Side-chain swaps in a minibinder against Borreliella burgdorferi EIIA

The target is the EIIA type-1 domain of the glucose-specific EIIA component of the Borreliella burgdorferi phosphotransferase system.

Target sequence: DEAFAEKIVGDGIAILPTSNELLAPCDGKIGKIFKTNHAFSLETKEGVEIFVHFGINTLNLNGKGFTRVAEEGINVKQGEVIIRLDLEYLKEHSESVITPVVIAN

Starting minibinder, 71 residues: MSEEERRRARRVLEMLRRYLRRNGVHNIAALVFELNGRFRAIVFDKDEDEFREYELELKESGELEIEESPA

A model of the two together, with the target as the first chain:
């Protein structure tokens, strides 16, 4: 879902999740999965680092609504589940579920 | 997003980058967007390996009001 890509400026895009799964946006190697499971990083074969941060002000949920599925250091394909979401809970308890996908070149 | 809104967002991003650099945070990737009528930024600090969130308001005076929150 690219509903917010046109409304942002900077190094990446933003998406609006519609399912209970936060997926790998492309092929690569998982770098870090934040301890509260709301964000992760992925490095492509080309050396591009991609950082996915679910929602706004979601660190304050202390992991509630997030379940880690993938492990740091593994190689994944686009579409693999990295973090499972309780989207109903997250929509209710976060400021926004808009999900920045930050690209470091 | 209108051209005017995009121009304001770019200005806000530039001002935020300068603020962060002045405070020693220069190796970053950042996005600025509008949420609930205010500018919001998410910044990844590549040196500290952490996210930072900011709520931003560009005042008529030209001053950028910056409020940091946990990310």
């Amino acid at each position: 879902d690219e509903a917010f890509a046109e409304k942002i400026v900077g190094d990446g895009i933003a998406i609006l999740p519609t399912s209970n799964e936060l997926l790998a946006p492309c092929d690569g190697k998982i770098g870090k999965i934040f301890k509260t499971n709301h964000a992760f990083s992925l490095e492509t074969k080309e050396g591009v680092e991609i950082f996915v941060h679910f929602g706004i002000n979601t660190l304050n949920l202390n992991g509630k609504g997030f379940t880690r599925v993938a492990e740091e250091g593994i190689n994944v394909k686009q579409g693999e589940v990295i973090i499972r979401l309780d989207l109903e809970y997250l929509k209710e308890h976060s400021e926004s579920v808009i999900t920045p996908v930050v690209i470091a070149n | 997003m209108s051209e005017e809104e995009r121009r304001r967002a770019r200005r806000v991003l530039e001002m935020l980058r300068r603020y962060l650099r002045r405070n020693g945070v220069h190796n970053i990737a950042a996005l600025v967007f509008e949420l609930n009528g205010r500018f919001r930024a998410i910044v990844f600090d590549k040196d500290e390996d952490e996210f930072r969130e900011y709520e931003l308001e560009l005042k008529e005076s030209g001053e950028l009001e910056i409020e940091e929150s946990p990310a």

The site combines a target loop running from Lys7 to Asp11 with a largely hydrophobic sheet surface around Phe51, His53, Pro100 and Val102. The binder meets the loop with its helix and first strand, and its strands extend across the neighboring surface. All structures and binding outcomes here are computed, not measured. Swaps always refer to the binder, and each mutant is built on and compared with the baseline, the best design so far.

1. Phe44→Tyr changes a second-strand residue that rests against target Phe51. The predicted effect is favorable for binding, and this mutant becomes the baseline. Tyrosine keeps the aromatic contact and also reaches target Ala104. Its hydroxyl may suit the edge of this hydrophobic patch, although so small a change in contacts does not settle the reason.

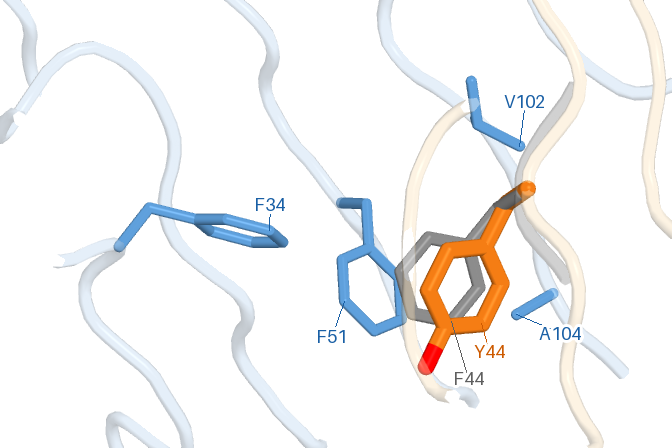
Phe44→Tyr beside target Phe34, Phe51, Val102 and Ala104, with the old side chain gray, the new one orange and target residues blue. Only one of the repeated predictions is pictured each time, with dashes for its possible hydrogen bonds; the discussion ignores those that don't recur across predictions.

2. Ile42→Tyr replaces a second-strand side chain lying against target His53 and Pro100. It would seem that the swap leaves predicted affinity far lower, so isoleucine stays. Tyrosine keeps both partners and even hydrogen-bonds to His53, but binder Phe51 loses its contact with that histidine, and binder Glu53 comes off target Ile56. The ring is probably too bulky here, making its own contacts at its neighbors' expense.

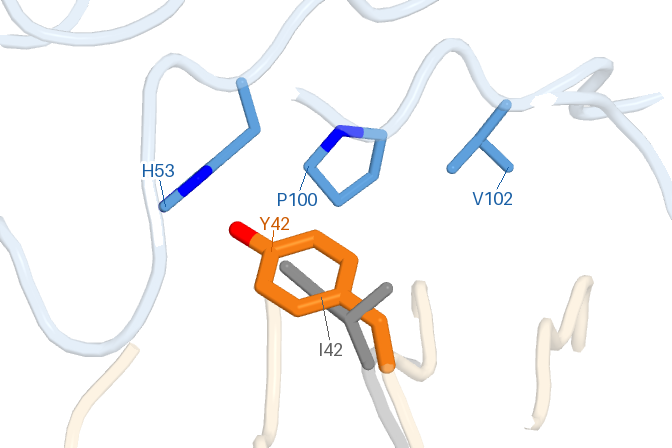
Ile42→Tyr with target His53, Pro100 and Val102.

3. Glu34→Val alters a first-strand residue that only grazes target Lys7. Modelled binding surpasses that of the baseline, and the swap is carried forward. Valine also makes little contact with Lys7, so the contacts do not explain the gain. One possibility is that a β-branched residue steadies the strand that pairs with the target loop.

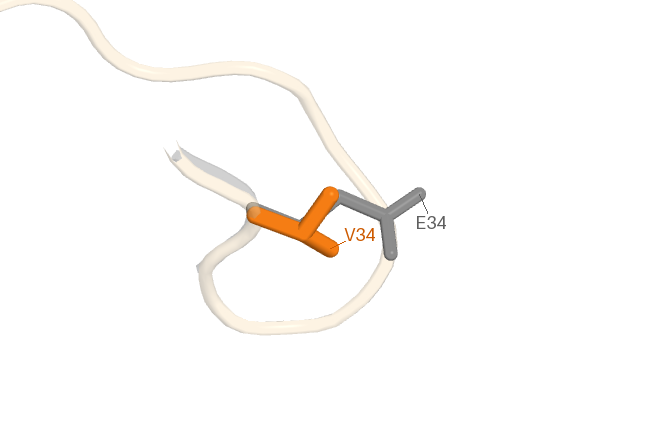
Glu34→Val, with no target residue near enough to be drawn.

4. Met1→Tyr/Ala9→Phe/Arg40→Asn changes the N-terminal residue against target Lys7, a helix residue against target Val9, and a second-strand arginine salt-bridged to target Glu95. This mutant is predicted to lose a great deal of affinity and is dropped. Both new rings touch Lys7, and Phe9 retains Val9, but binder Arg10 and Leu13 lose their hold on that valine. Asn40 cannot replace the salt bridge. A displaced helix, the missing charge pair, or both could be responsible.

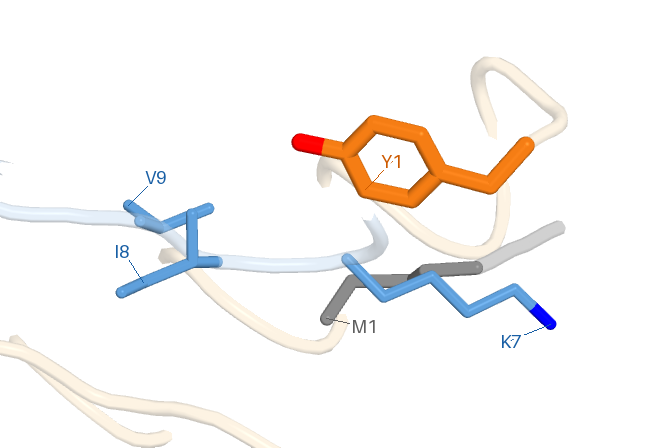
Met1→Tyr near target Lys7, Ile8 and Val9, with the old binder laid onto the new pose.

5. Ala9→Met/Arg10→Glu/Asp49→Met replaces two helix residues touching target Val9 and a third-strand aspartate salt-bridged to target Lys32. Once these swaps are in the sequence, expected affinity is slightly higher, and all three join the baseline. Met9 spreads over target Lys7, Ile8 and Val9, while Glu10 still touches Val9. Met49 gives up the salt bridge but keeps a backbone hydrogen bond to Lys32. Target Lys7 also gains a salt bridge to binder Glu5 and a backbone hydrogen bond with binder Val34. A closer grip on the loop plausibly helps, though no single swap can be credited.

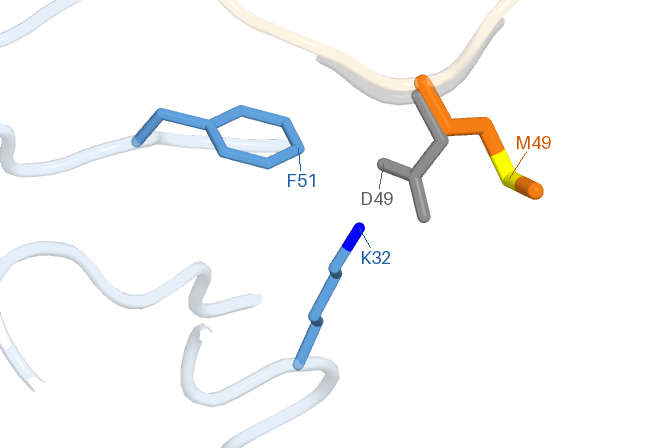
Asp49→Met with target Lys32 and Phe51.

6. Met49→Trp enlarges a residue whose only steady contact is its backbone hydrogen bond to target Lys32. The takeaway is that predicted binding holds steady, and methionine stays. Tryptophan makes the same bond and adds no packing of its own, as one might expect where the main chain does the work.

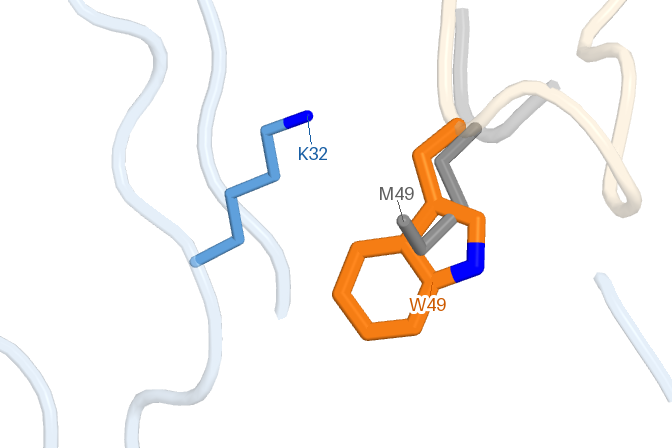
Met49→Trp beside target Lys32.

7. Ile28→Thr/Leu31→Ile/Tyr44→Met spans the first two strands. Ile28 has no lasting partner on the target, Leu31 nestles among target Ile8, Gly10, Asp11, Gly12, Pro100 and Val102, and Tyr44 leans on target Phe51. The computed effect is neutral for binding, so the baseline stands. Thr28 remains out of contact, Ile31 keeps all of leucine's partners except Val102, and Met44 still meets Phe51. Binder Lys46 picks up a salt bridge to target Glu49. Other hydrophobic side chains appear acceptable at 31 and 44, although gains and losses could be cancelling.

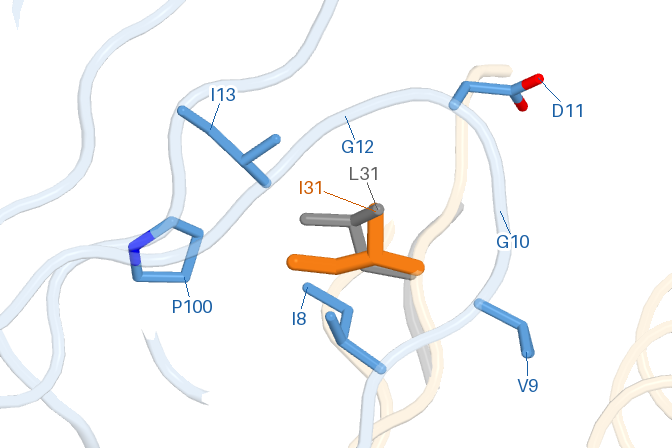
Leu31→Ile among target Ile8 through Ile13 and Pro100.

8. Met9→Asn changes the helix residue that covers target Lys7, Ile8 and Val9. This appears to leave modelled affinity much lower, and methionine is retained. Asparagine touches only Val9, and Lys7 loses both its salt bridge to binder Glu5 and its backbone pairing with binder Val34. The likely problem is polarity more than length: an amide is costly to strip of water, and a valine side chain offers it no hydrogen bond in return.

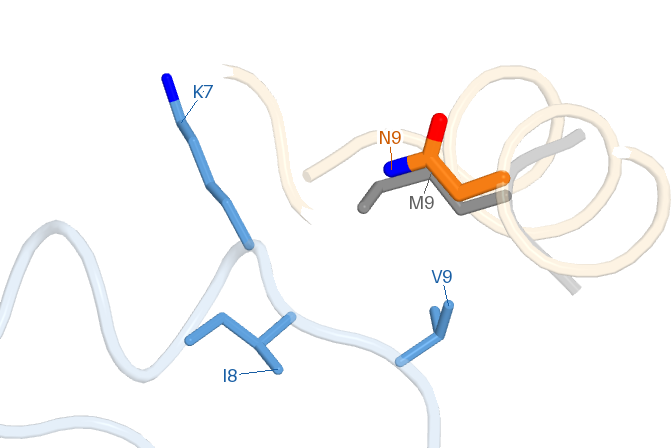
Met9→Asn with target Lys7, Ile8 and Val9.

9. Ala71→Ser alters the C-terminal residue, whose backbone hydrogen-bonds to target His38 and His53. Predicted binding resembles that of the baseline, which keeps alanine. The tail leaves the histidines, and the backbones of binder Pro70 and Ser71 bond to target Asn60 instead. It seems to have alternative resting places of similar value.

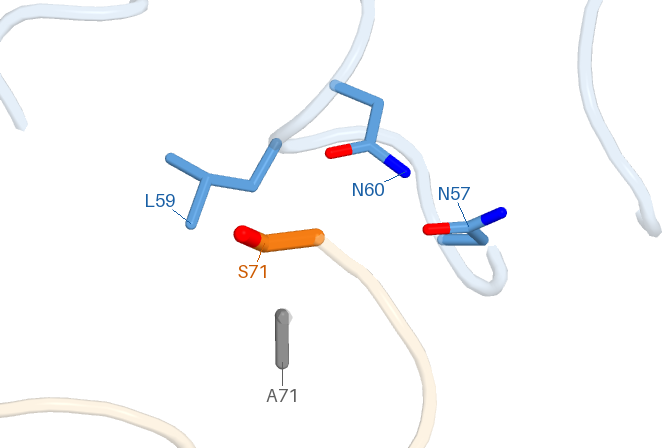
Ala71→Ser near target Asn57, Leu59 and Asn60, with the old binder laid onto the new pose.

10. Ala29→Met/Val34→Glu/Phe51→Trp involves the first and third strands. Ala29 just brushes the target around Asp11 and Ala104, Val34 pairs with and rests on target Lys7, and binder Phe51 sits against target Phe34, Phe51 and His53. The mutant is expected to lose affinity and is not kept. Yet all three positions gain contacts: Met29 settles onto the surface, Glu34 forms a salt bridge with Lys7, and Trp51 also reaches target Ala39 and Val102. Meanwhile, hydrogen bonds from binder Lys46 to target Ala104 and from binder Met49 to target Lys32 disappear. Crowding may contribute, as may undoing the earlier favorable swap at 34.

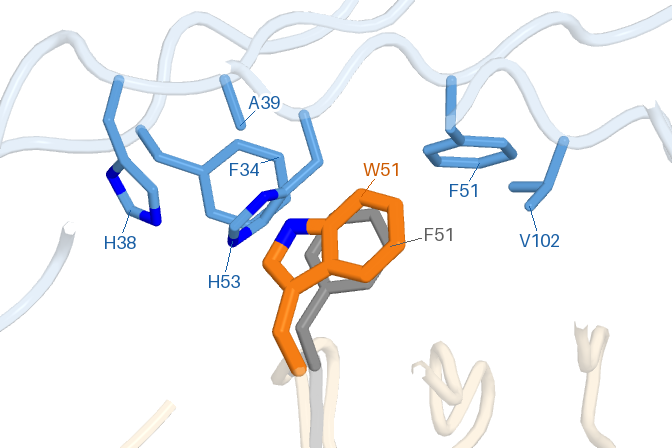
Binder Phe51→Trp with target Phe34, His38, Ala39, Phe51, His53 and Val102.

11. Leu31→Pro/Pro70→Glu/Ala71→Ser changes the leucine lodged between the target's loop and sheet, a proline skimming target Asn57 and Asn60, and the alanine bonded to target His38 and His53. With these swaps in place, computed affinity is far lower, and the baseline is unchanged. Pro31 retains only target Ile8 and Val102, the new tail residues make scant contact, and the helix loses contacts with target Lys7 and Val9. Ser71 alone is neutral, and the main suspect is Pro31, which lacks a backbone NH and fits poorly in a strand. A contribution from Glu70 cannot be excluded.

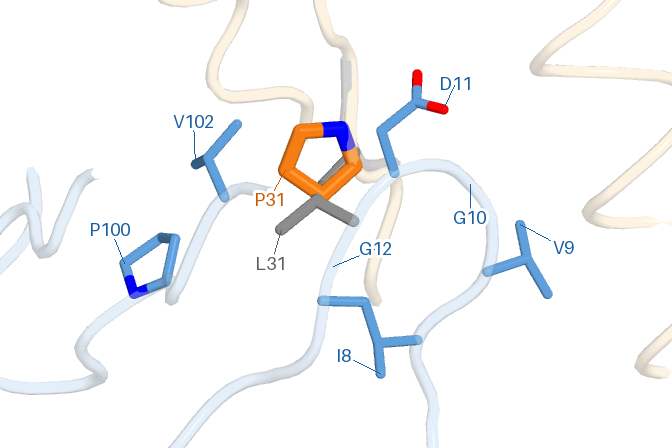
Leu31→Pro among target Ile8 through Gly12, Pro100 and Val102.

12. Arg17→Lys/Ala30→Leu/Ala71→Ser combines the same tail swap with changes at two partners of target Asp11. Arg17 forms a salt bridge to it from the helix, and Ala30 hydrogen-bonds to it through the first strand's backbone. The upshot is that predicted binding deteriorates, so none is adopted. Leu30 preserves the backbone bonds, but Lys17 has no stable target contact, and Ser71 again leaves the histidines. The lost salt bridge is the likeliest cause, since lysine lacks arginine's reach and forked hydrogen bonding, but that swap is not tested alone.

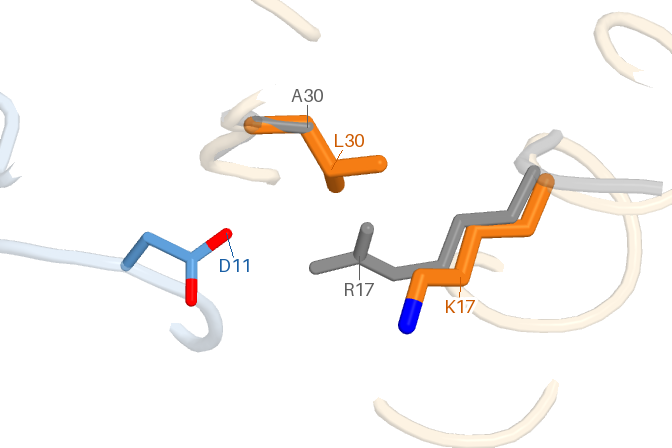
Ala30→Leu and Arg17→Lys with target Asp11.

13. Met9→Tyr/Tyr44→Phe/Glu53→Gln replaces the methionine over target Lys7 to Val9, the tyrosine on target Phe51, and a third-strand glutamate that touches target Ile56 and bonds to the backbone of target Asn57. The modelled effect on binding is neutral, and the baseline stays. Tyr9 touches only Val9, and binder Val34 loses its pairing with Lys7. Phe44 meets target Phe51 and Ala104, while Gln53 is only loosely engaged. New contacts elsewhere, including a hydrogen bond from binder Asn36 to target Glu95, may compensate. Tyrosine's apparent tolerance at 9 fits the idea that this position needs some nonpolar surface.

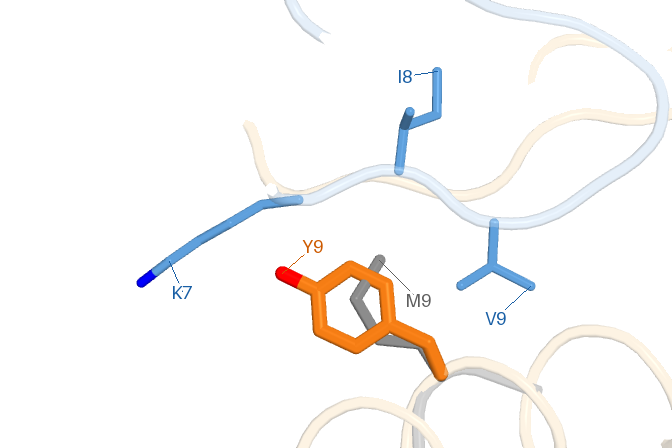
Met9→Tyr with target Lys7, Ile8 and Val9.

14. Ala30→Tyr/Leu31→Lys/Leu35→Lys changes the first strand at the alanine bonded to target Asp11, the leucine between the target's loop and sheet, and the leucine against target Ile56, Glu95 and Ser96. It would seem that predicted affinity ends up far lower, and the mutant is discarded. The binder cannot be placed reliably on the target, so there are no new contacts to read. Putting charges at two hydrophobic packing positions is a plausible cause, though Tyr30 may also interfere.

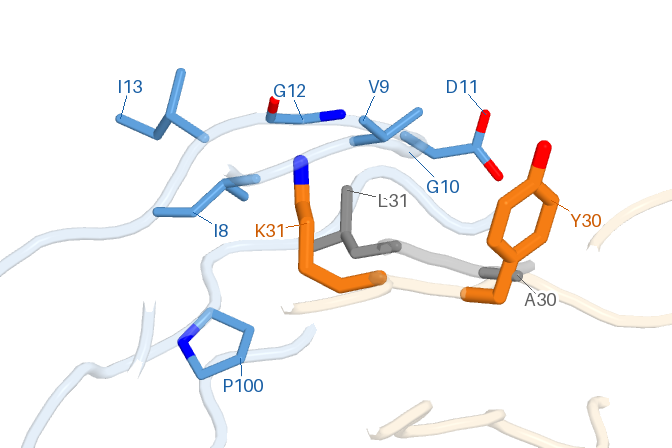
Leu31→Lys and Ala30→Tyr with target Ile8 through Ile13 and Pro100.

The best design overall is mutant 5, which carries Ala9→Met/Arg10→Glu/Glu34→Val/Phe44→Tyr/Asp49→Met relative to the start. It is predicted to bind far better than the starting design, and its interface is modelled with confidence.

Final sequence: MSEEERRRMERVLEMLRRYLRRNGVHNIAALVFVLNGRFRAIVYDKDEMEFREYELELKESGELEIEESPA

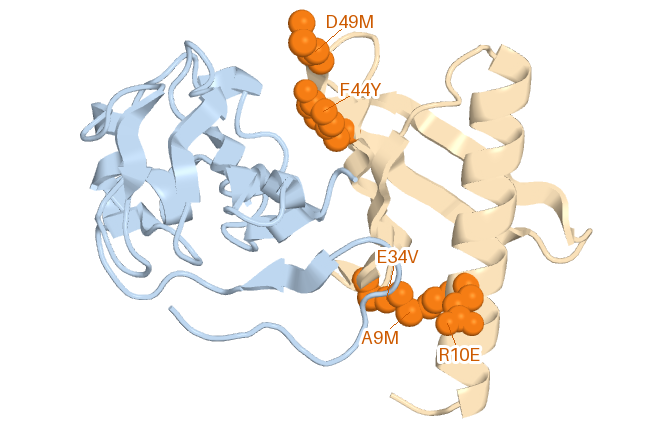
The whole final complex, with the target pale blue, the binder pale orange and side chains that differ from the start as orange spheres.

For this target, the predictions favor a binder strand whose backbone at 30, 32 and 34 pairs with target Asp11, Val9 and Lys7. Along that strand, they favor leucine or perhaps isoleucine at 31 and valine over glutamate at 34, with hydrophobic Phe33 and Leu35 covering target Ile56. In the helix, they favor nonpolar surface at 9, such as methionine, against the target loop, and probably arginine at 17 for target Asp11. Over the target's aromatic patch, the preferred binder has a compact isoleucine at 42, tyrosine at 44 and phenylalanine at 51, and it retains Arg40 opposite target Glu95. Binder positions 49 and 71 work through their backbones and tolerate the single swaps tried.

The clearest things to avoid are a bulky ring at 42 and a small polar amide at 9. The combined swaps also argue against proline or lysine at 31 and lysine at 35. Throughout, the predictions favor side chains that fit without dislodging their neighbors over those that simply touch more of the target.